This site asks a binder to cover exposed methionine, leucine and tyrosine side chains while also satisfying the arginines and glutamates among them. The target is a DNA-binding helix-turn-helix protein from Sphingobacteriaceae, and the binder is a 120-residue nanobody. All complexes here are modeled, and the binding outcomes are predictions drawn from them, not measurements.

Target sequence: MSSVDLNYKVKINHKYSYPHKFNIPNLKYEIYFITWQVIMSQFRYVKHIRNDDIIKALGQRVRDLRSERKLTMEKLAELSGIDYRQLSYIELGQTDPGLSTLHAIAKGLDITLSFLMDSESLR

Starting nanobody: QVKLQQSGGGLVQPGGSLRLSCAASESISSNNYLGWYRQAPGNQRELVATITSSGRTDYADSVKGRFTISRDNAKNTVYLQMNNLEPGDTAVYYCNLLYDYGTEPLKEYWGQGTQVTVSS

Structure prediction before any mutation:
């Protein structure tokens, strides 16, 4: 399965019903607050749900393990049998790597896939 | 904050040559990886060429033998020599720097882009 962006934008299937602005004191502030809350509520519905946090945490985990072993990005990519640009995208949190790629990286680090994934930041 | 300033590019006839330059505002002599990407209208951005701090180069199949990436660490500049240009090379070209500070996360920097147009 290709990487799926879990941050979906939800299309709003109905128009807002905004109260007309009134130039009456206090009512104007109430209309602004009501409108603002309706708008913020709709933005929550449009929010893309993407696992950006876990993707970035994985990238940081890989980076930490590589640094601990004093490996350059080029060397880890060589040991893993992957392209170093692909490794850079993973470490930068720009791509959601597949299981086979994760396993290859774990082999390059001389660890198990289980150990790679065993991090508090990945929970 | 590293800034990448690109120069070169322009309009050239098929079979012609251009050299793109990308100057970094900080030293590029260690722990970095430089590259060129390009994006043609209606297409996804694609990697064109890379060069590591040790000088190892890689190229997209479509440009092998025609393009040469090089670096001049004293000038903090990466180059792309483009020979025997074809209309399919028409794109905006971007330089890219990956900086590996060792104990910090990778940093990625992009140049502003330069247009290359190959047309008779």
């Amino acid at each position: 399965m290709s990487s799926v962006d879990l941050n979906y934008k939800v299309k709003i299937n109905h128009k807002y019903s905004y109260p007309h602005k009134f130039n009456i004191p206090n009512l104007k502030y109430e209309i602004y607050f009501i409108t603002w809350q309706v708008i913020m509520s709709q933005f929550r519905y449009v929010k893309h749900i993407r696992n950006d946090d876990i993707i970035k945490a994985l990238g940081q985990r890989v980076r930490d393990l590589r640094s601990e072993r004093k490996l350059t990005m080029e060397k880890l990519a060589e040991l893993s049998g992957i392209d170093y640009r692909q490794l850079s995208y993973i470490e930068l949190g720009q791509t959601d790597p597949g299981l086979s790629t994760l396993h290859a990286i774990a082999k390059g680090l001389d660890i198990t896939l289980s150990f790679l994934m065993d991090s508090e930041s990945l929970r | 904050q590293v800034k990448l300033q690109q120069s070169g590019g322009g309009l050239v006839q098929p079979g012609g040559s251009l050299r793109l330059s990308c100057a970094a505002s900080e030293s590029i002599s260690s722990n970095n990886y430089l590259g060129w990407y390009r994006q043609a209208p209606g297409n996804q951005r694609e990697l064109v060429a890379t060069i590591t701090s040790s000088g190892r180069t890689d190229y997209a199949d479509s440009v092998k033998g025609r393009f040469t990436i090089s670096r001049d660490n004293a000038k903090n500049t990466v180059y792309l020599q483009m020979n025997n240009l074809e209309p399919g090379d028409t794109a905006v070209y971007y330089c890219n720097l990956l900086y590996d500070y060792g104990t910090e996360p990778l940093k990625e920097y992009w140049g502003q882009g330069t247009q290359v147009t190959v047309s008779s």

Numbering is sequential along each chain and follows no antibody scheme. Residues belong to the binder unless labeled as the target's.

At the start, Y33 in CDR1 lies against target M73, E74 and Y84. In CDR2, T50 and T52 also meet target Y84, and R56 pairs with target E74. CDR3 sets D100 against target R63 and R66, and L106 against target M73, S88 and L92. Each variant is made from the parent, meaning the best design so far.

With L98->S + Y101->R in place, the binder is predicted to hold the target far more loosely. In the parent, these CDR3 residues make only glancing contact, L98 with target M73, S88 and L92, and Y101 with target R63. Serine removes nonpolar bulk, and arginine brings positive charge toward a target arginine. Either could hurt, but the variant has no reliable pose to tell them apart.

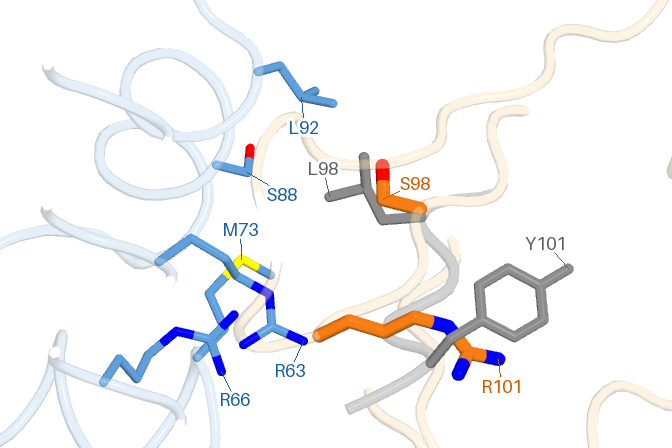
L98->S + Y101->R overlaid on the parent's pose near target R63, M73 and L92, with old side chains gray, new ones orange and target residues blue. Here and below, any dashes link polar atoms that lie close in one sampled model; the description keeps to bonds found in a majority of the models.

Computed against the parent, S54->V + E108->D is strongly negative for binding. S54 in CDR2 only brushes target E74, whereas E108 in CDR3 rests on target L92 and hydrogen-bonds to target Q94. Aspartate keeps the charge but is one methylene shorter, so lost reach is a plausible cause. The new contacts are uncertain, and valine may share the blame.

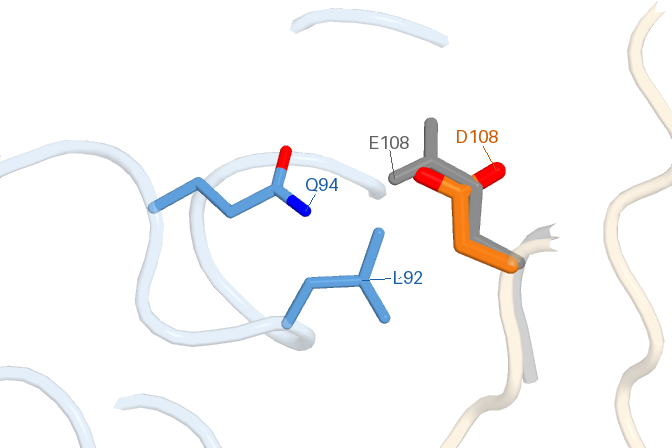
E108->D beside target L92 and Q94.

T103->Y + L106->R leaves the predicted hold on the target much looser. T103 sits at the fringe of target R63 and S67, while L106 covers the largely nonpolar patch of target M73, S88 and L92. No dependable pose emerges, but arginine would probably be costly to bury there, and tyrosine adds bulk to the loop.

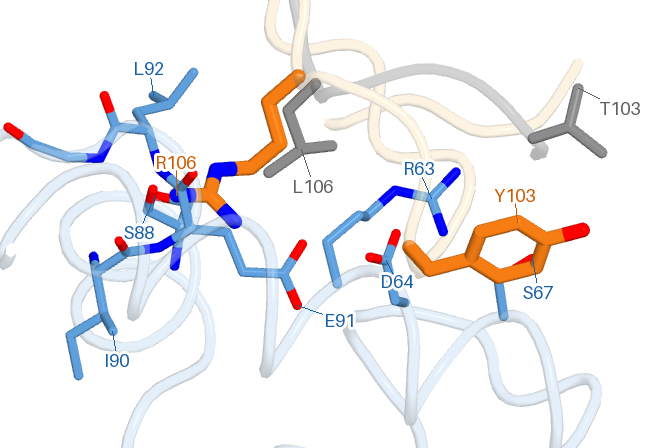
T103->Y + L106->R overlaid on the parent's pose near target R63, S67, S88 and L92.

T52->I + L106->R, placed in the parent, shifts predicted binding sharply for the worse. Isoleucine enlarges a CDR2 residue already touching target E74 and Y84, and L106 again gives way to a charge. The binder cannot be placed with confidence. A second loss involving R106 adds to the suspicion against it without isolating it.

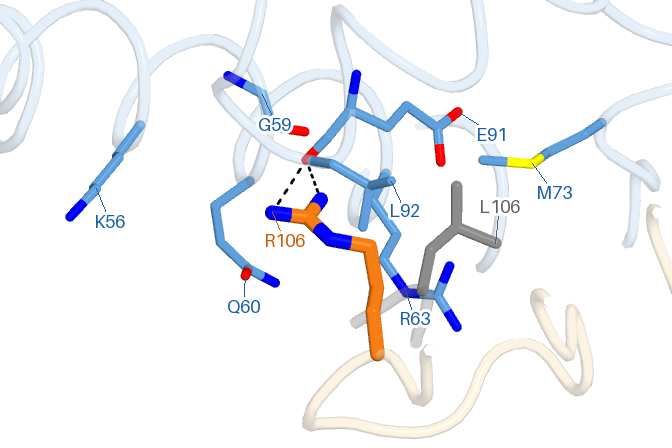
L106->R with target R63, M73, E91 and L92.

Against the parent, T50->M + G102->A likely loses on binding by a wide margin. T50 hydrogen-bonds to target Y84 and lies against target R85, while the G102 backbone bonds to target R63 and S67. Methionine has no hydroxyl to offer, and alanine narrows the loop's backbone options. Without a trustworthy pose, both remain possible causes.

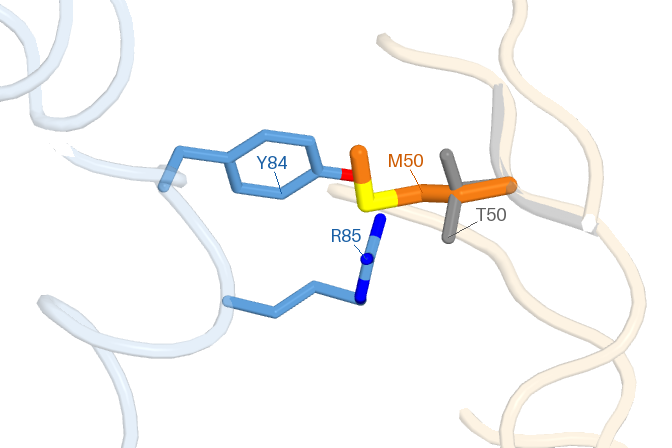
T50->M overlaid on the parent's pose beside target Y84 and R85.

The Y33->R + P105->E variant is expected to bind much worse. Y33 spreads its ring over target M73, E74 and Y84 and hydrogen-bonds to the target E74 backbone, whereas P105 only grazes target Q60 and R63. The new arrangement is unresolved. Arginine may be a poor substitute for the ring even with an acid nearby, and losing proline may loosen CDR3.

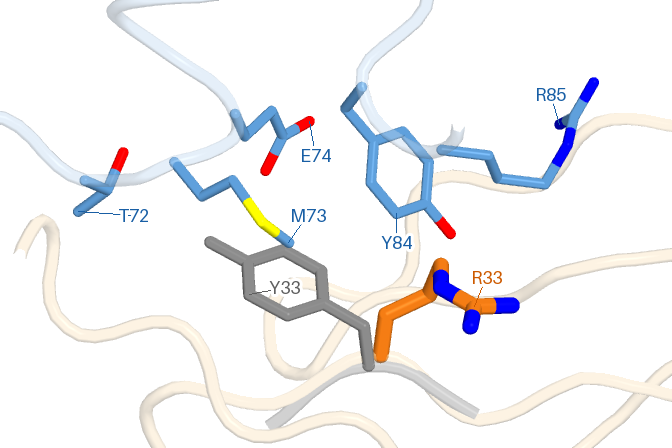
Y33->R overlaid on the parent's pose near target M73, E74 and Y84.

With S54->T + G102->L in place, the binder is predicted to hold the target more tightly. L102 keeps the backbone hydrogen bond to target S67 and adds side-chain contact with target K70, while the backbone bond to target R63 passes to Y101. T54 makes no lasting contact. Leucine against the lysine's aliphatic stem is the likelier source of the gain, though neither mutation is tested alone. Both carry forward in the new parent.

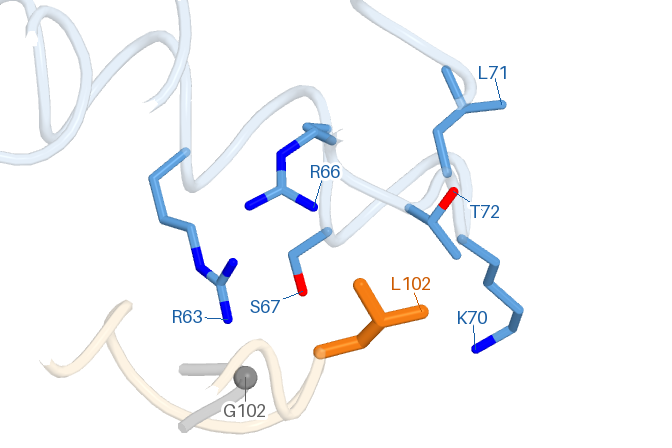
G102->L among target R63, S67, K70 and L71.

Computed against this parent, E104->D is negative for binding. Either acid at this CDR3 position bonds to target R63 through its backbone, so the local contact does not explain the loss. Elsewhere, Y37 and N96 lose the hydrogen bonds they make to target R85 in the parent, and T50 loses contact with that arginine. New contacts of L98 with target M73 and L106 with target E91 apparently do not compensate.

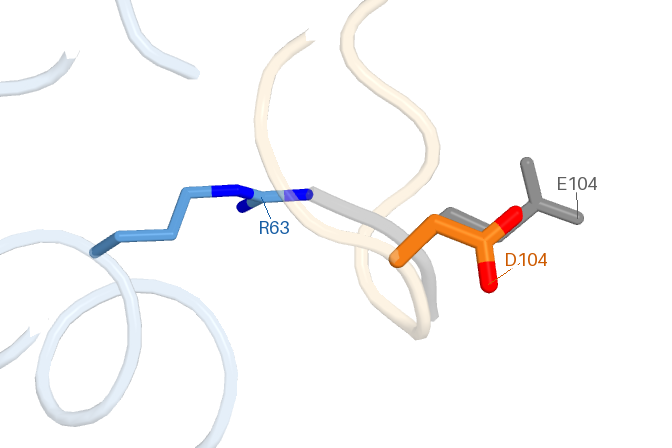
E104->D beside target R63.

L34->Y + L106->Y leaves the modeled grip on the target far looser. In the parent, L34 of CDR1 bonds to target R85 through its backbone, and L106 fits against target M73, S88 and L92. The variant has no credible pose. A rigid phenol may be too large for the patch, may disturb the backbone at position 34, or both.

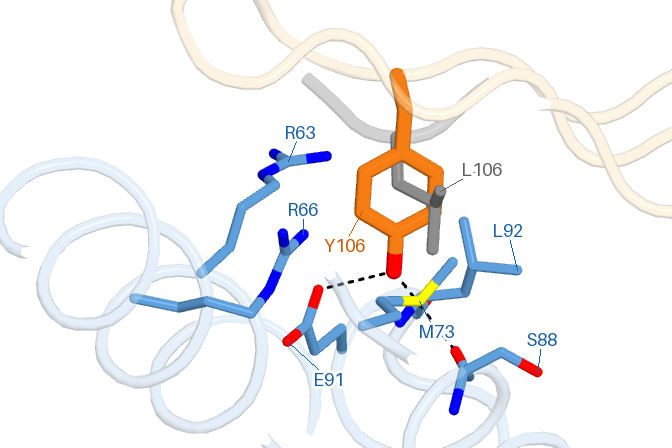
L106->Y facing target M73, S88 and L92.

Y33->M + L102->I, introduced into the parent, gives a large unfavorable shift in predicted binding. Methionine lacks both the ring that covers target M73 and Y84 and the hydroxyl suited to the target E74 backbone. Isoleucine moves a branch next to the backbone that bonds to target S67. Hydrophobicity alone seems insufficient, though the replacement contacts cannot be established.

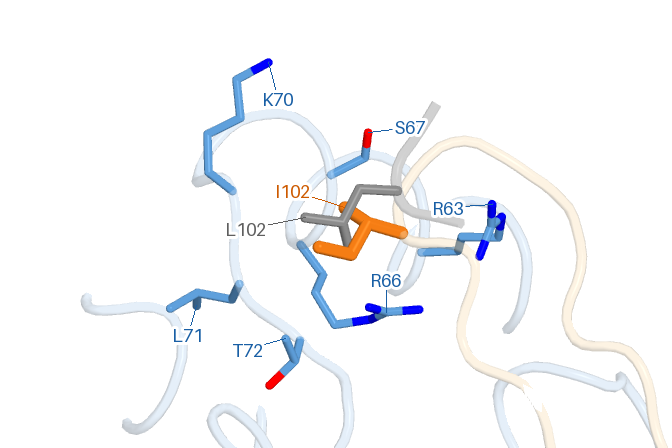
L102->I near target S67, K70 and L71.

Against the parent, L98->F + E104->D likely loses heavily on binding. L98 now lies against target R85, and E104 has its backbone bond to target R63. Since E104->D alone gives a smaller predicted loss, phenylalanine appears to add damage. Crowding near target R85 is a reasonable guess, with no settled pose to confirm it.

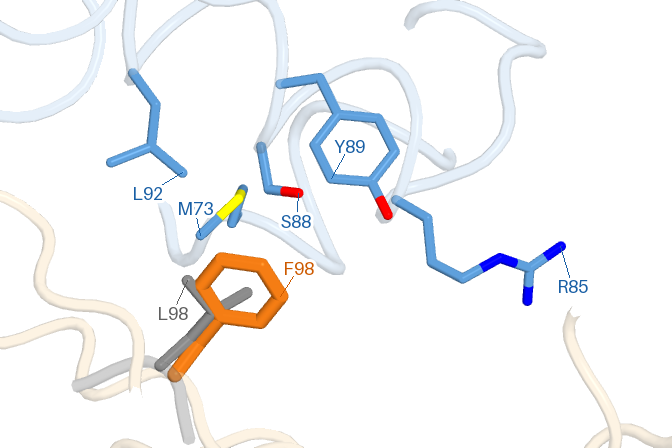
L98->F among target M73, R85, S88 and Y89.

The E104->Q + L106->H variant is expected to bind far worse. Glutamine removes a negative charge near target R63, and histidine puts a polar ring where leucine covers target M73 and L92. Its contacts cannot be read reliably, but the result fits a preference for an aliphatic side chain at 106, as do the arginine and tyrosine variants.

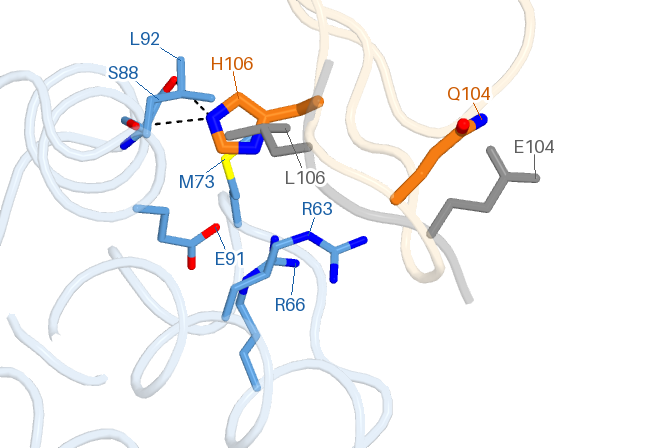
E104->Q + L106->H with target R63, M73, S88 and L92.

With Y33->L + D100->S in place, predicted binding is much weaker. The parent's D100 forms salt bridges with target R63 and R66 and a hydrogen bond to the target M73 backbone. Serine cannot supply that charge, and leucine cannot reproduce the flat face or hydroxyl of Y33. The pose becomes uncertain, and the two costs cannot be separated.

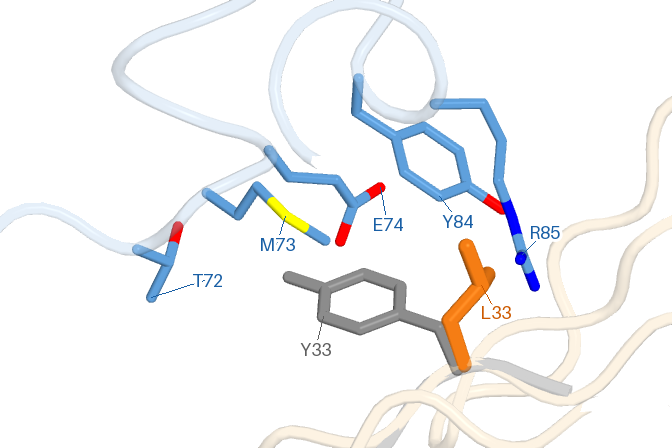
Y33->L overlaid on the parent's pose near target M73, E74 and Y84.

Computed against the parent, L98->M + L102->D is strongly negative for binding. The leucines contact target R85 and K70, respectively. An aspartate near lysine looks attractive, but it gives up nonpolar surface, while methionine brings a more flexible chain to position 98. Poorer packing could explain the loss, although no firm pose shows it.

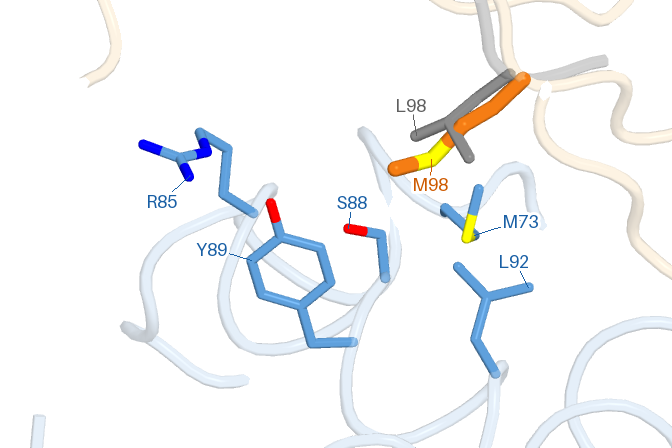
L98->M among target M73, R85, S88 and L92.

L34->G leaves the predicted hold on the target looser. The backbone hydrogen bond from position 34 to target R85 disappears, as does the contact of L98 with that arginine. L102 gains a backbone bond to target R63 and L106 reaches target E91, without rescuing the result. The leucine side chain probably helps position its own backbone, a job that glycine, and perhaps the bulkier tyrosine, does poorly.

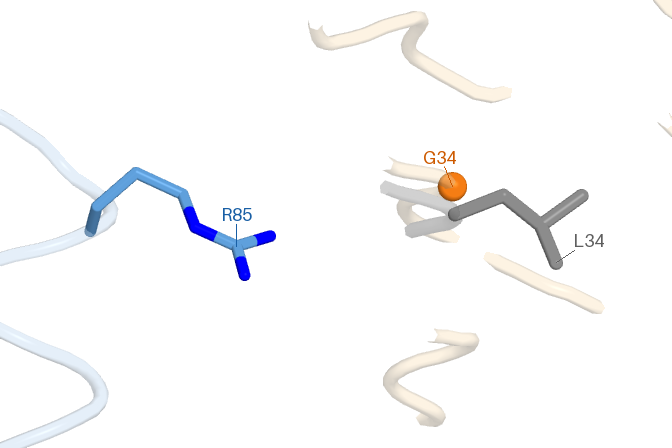
L34->G beside target R85.

Y101->D + P105->D, placed in the parent, shifts predicted binding favorably. D105 hydrogen-bonds to target Q60, where proline only skimmed target R63, though it also approaches the like charge of target D64. D101 loses the backbone bond to target R63 and has no stable contact, while L102 extends onto target L71. The new contacts may help, as may extra negative charge near the target's arginines. Both mutations join the parent.

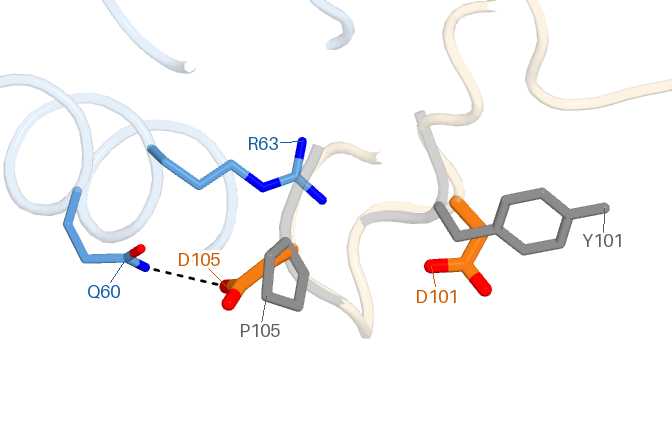
Y101->D + P105->D with target Q60 and R63.

Against this parent, Y33->R + T52->I likely loses a great deal of binding. Y33 and T52 both lean on target E74 and Y84, so the pair alters one patch from two sides and leaves no convincing pose. Each mutation has already appeared in another poor variant, which suggests that this patch is sensitive but convicts neither individually.

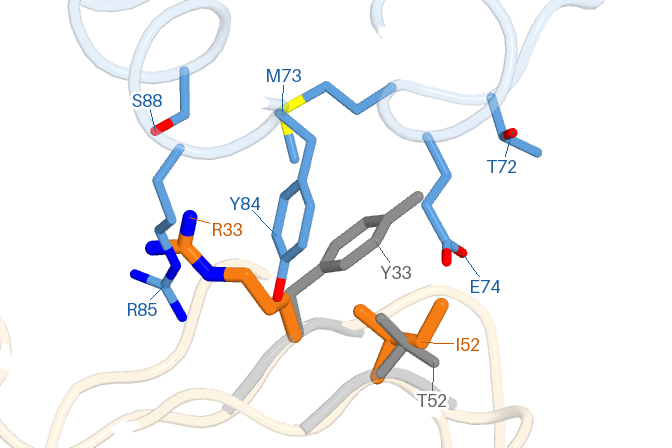
Y33->R + T52->I overlaid on the parent's pose near target M73, E74 and Y84.

The I28->L variant is expected to bind better than the parent. Neither side chain at this CDR1 position makes persistent contact with the target, yet D101 gains a backbone hydrogen bond to target R63. Altered packing within the binder may adjust the loops, but the contacts do not explain how. The mutation is kept.

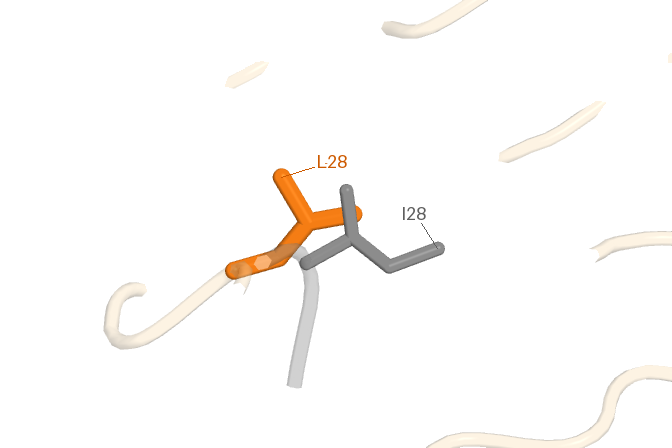
I28->L, with no target residue close enough to be drawn.

The best design overall carries I28->L + S54->T + Y101->D + G102->L + P105->D. It is predicted to bind far better than the start, with moderate confidence in the modeled interface.

Final nanobody: QVKLQQSGGGLVQPGGSLRLSCAASESLSSNNYLGWYRQAPGNQRELVATITSTGRTDYADSVKGRFTISRDNAKNTVYLQMNNLEPGDTAVYYCNLLYDDLTEDLKEYWGQGTQVTVSS

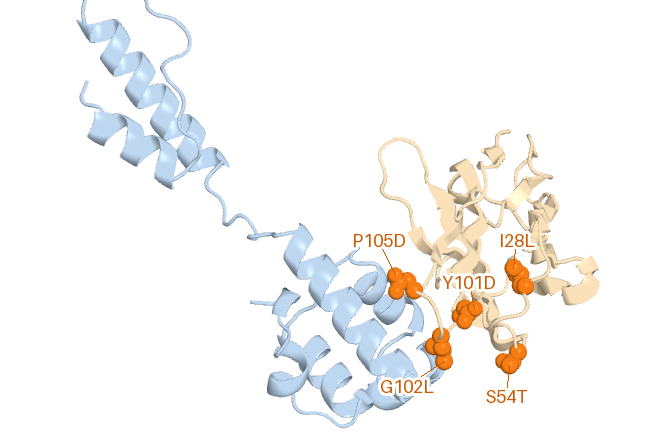
The whole final complex, with the target pale blue, the binder pale orange and side chains that differ from the start as orange spheres.

The predictions favor a binder that preserves its central packing. That means tyrosine at 33 over target M73, E74 and Y84, small threonines at 50 and 52, and leucines at 98 and 106 around target M73 and S88. Target R85 is held by hydrogen bonds from Y37, N96 and the L34 backbone, with L47, T50 and L98 alongside. Both single mutations that weaken predicted binding disturb this group.

Around that center, the models favor an acidic CDR3, with D100 pairing with target R63 and R66, D105 reaching target Q60, and E108 reaching target Q94. Glutamate is preferred to aspartate at 104. Leucine at 102 adds contact with target K70 and L71, and R56 supplies the positive partner for target E74.

The predictions argue against glycine at 34, removing the ring at 33 or the charge at 100, replacing leucine at 98 or 102, and putting charged or aromatic residues at 106. Most of these cautions rest on paired mutations and are provisional for any one position. The predicted gains come from changing side chains that had little or no contact with the target, while leaving the established anchors in place.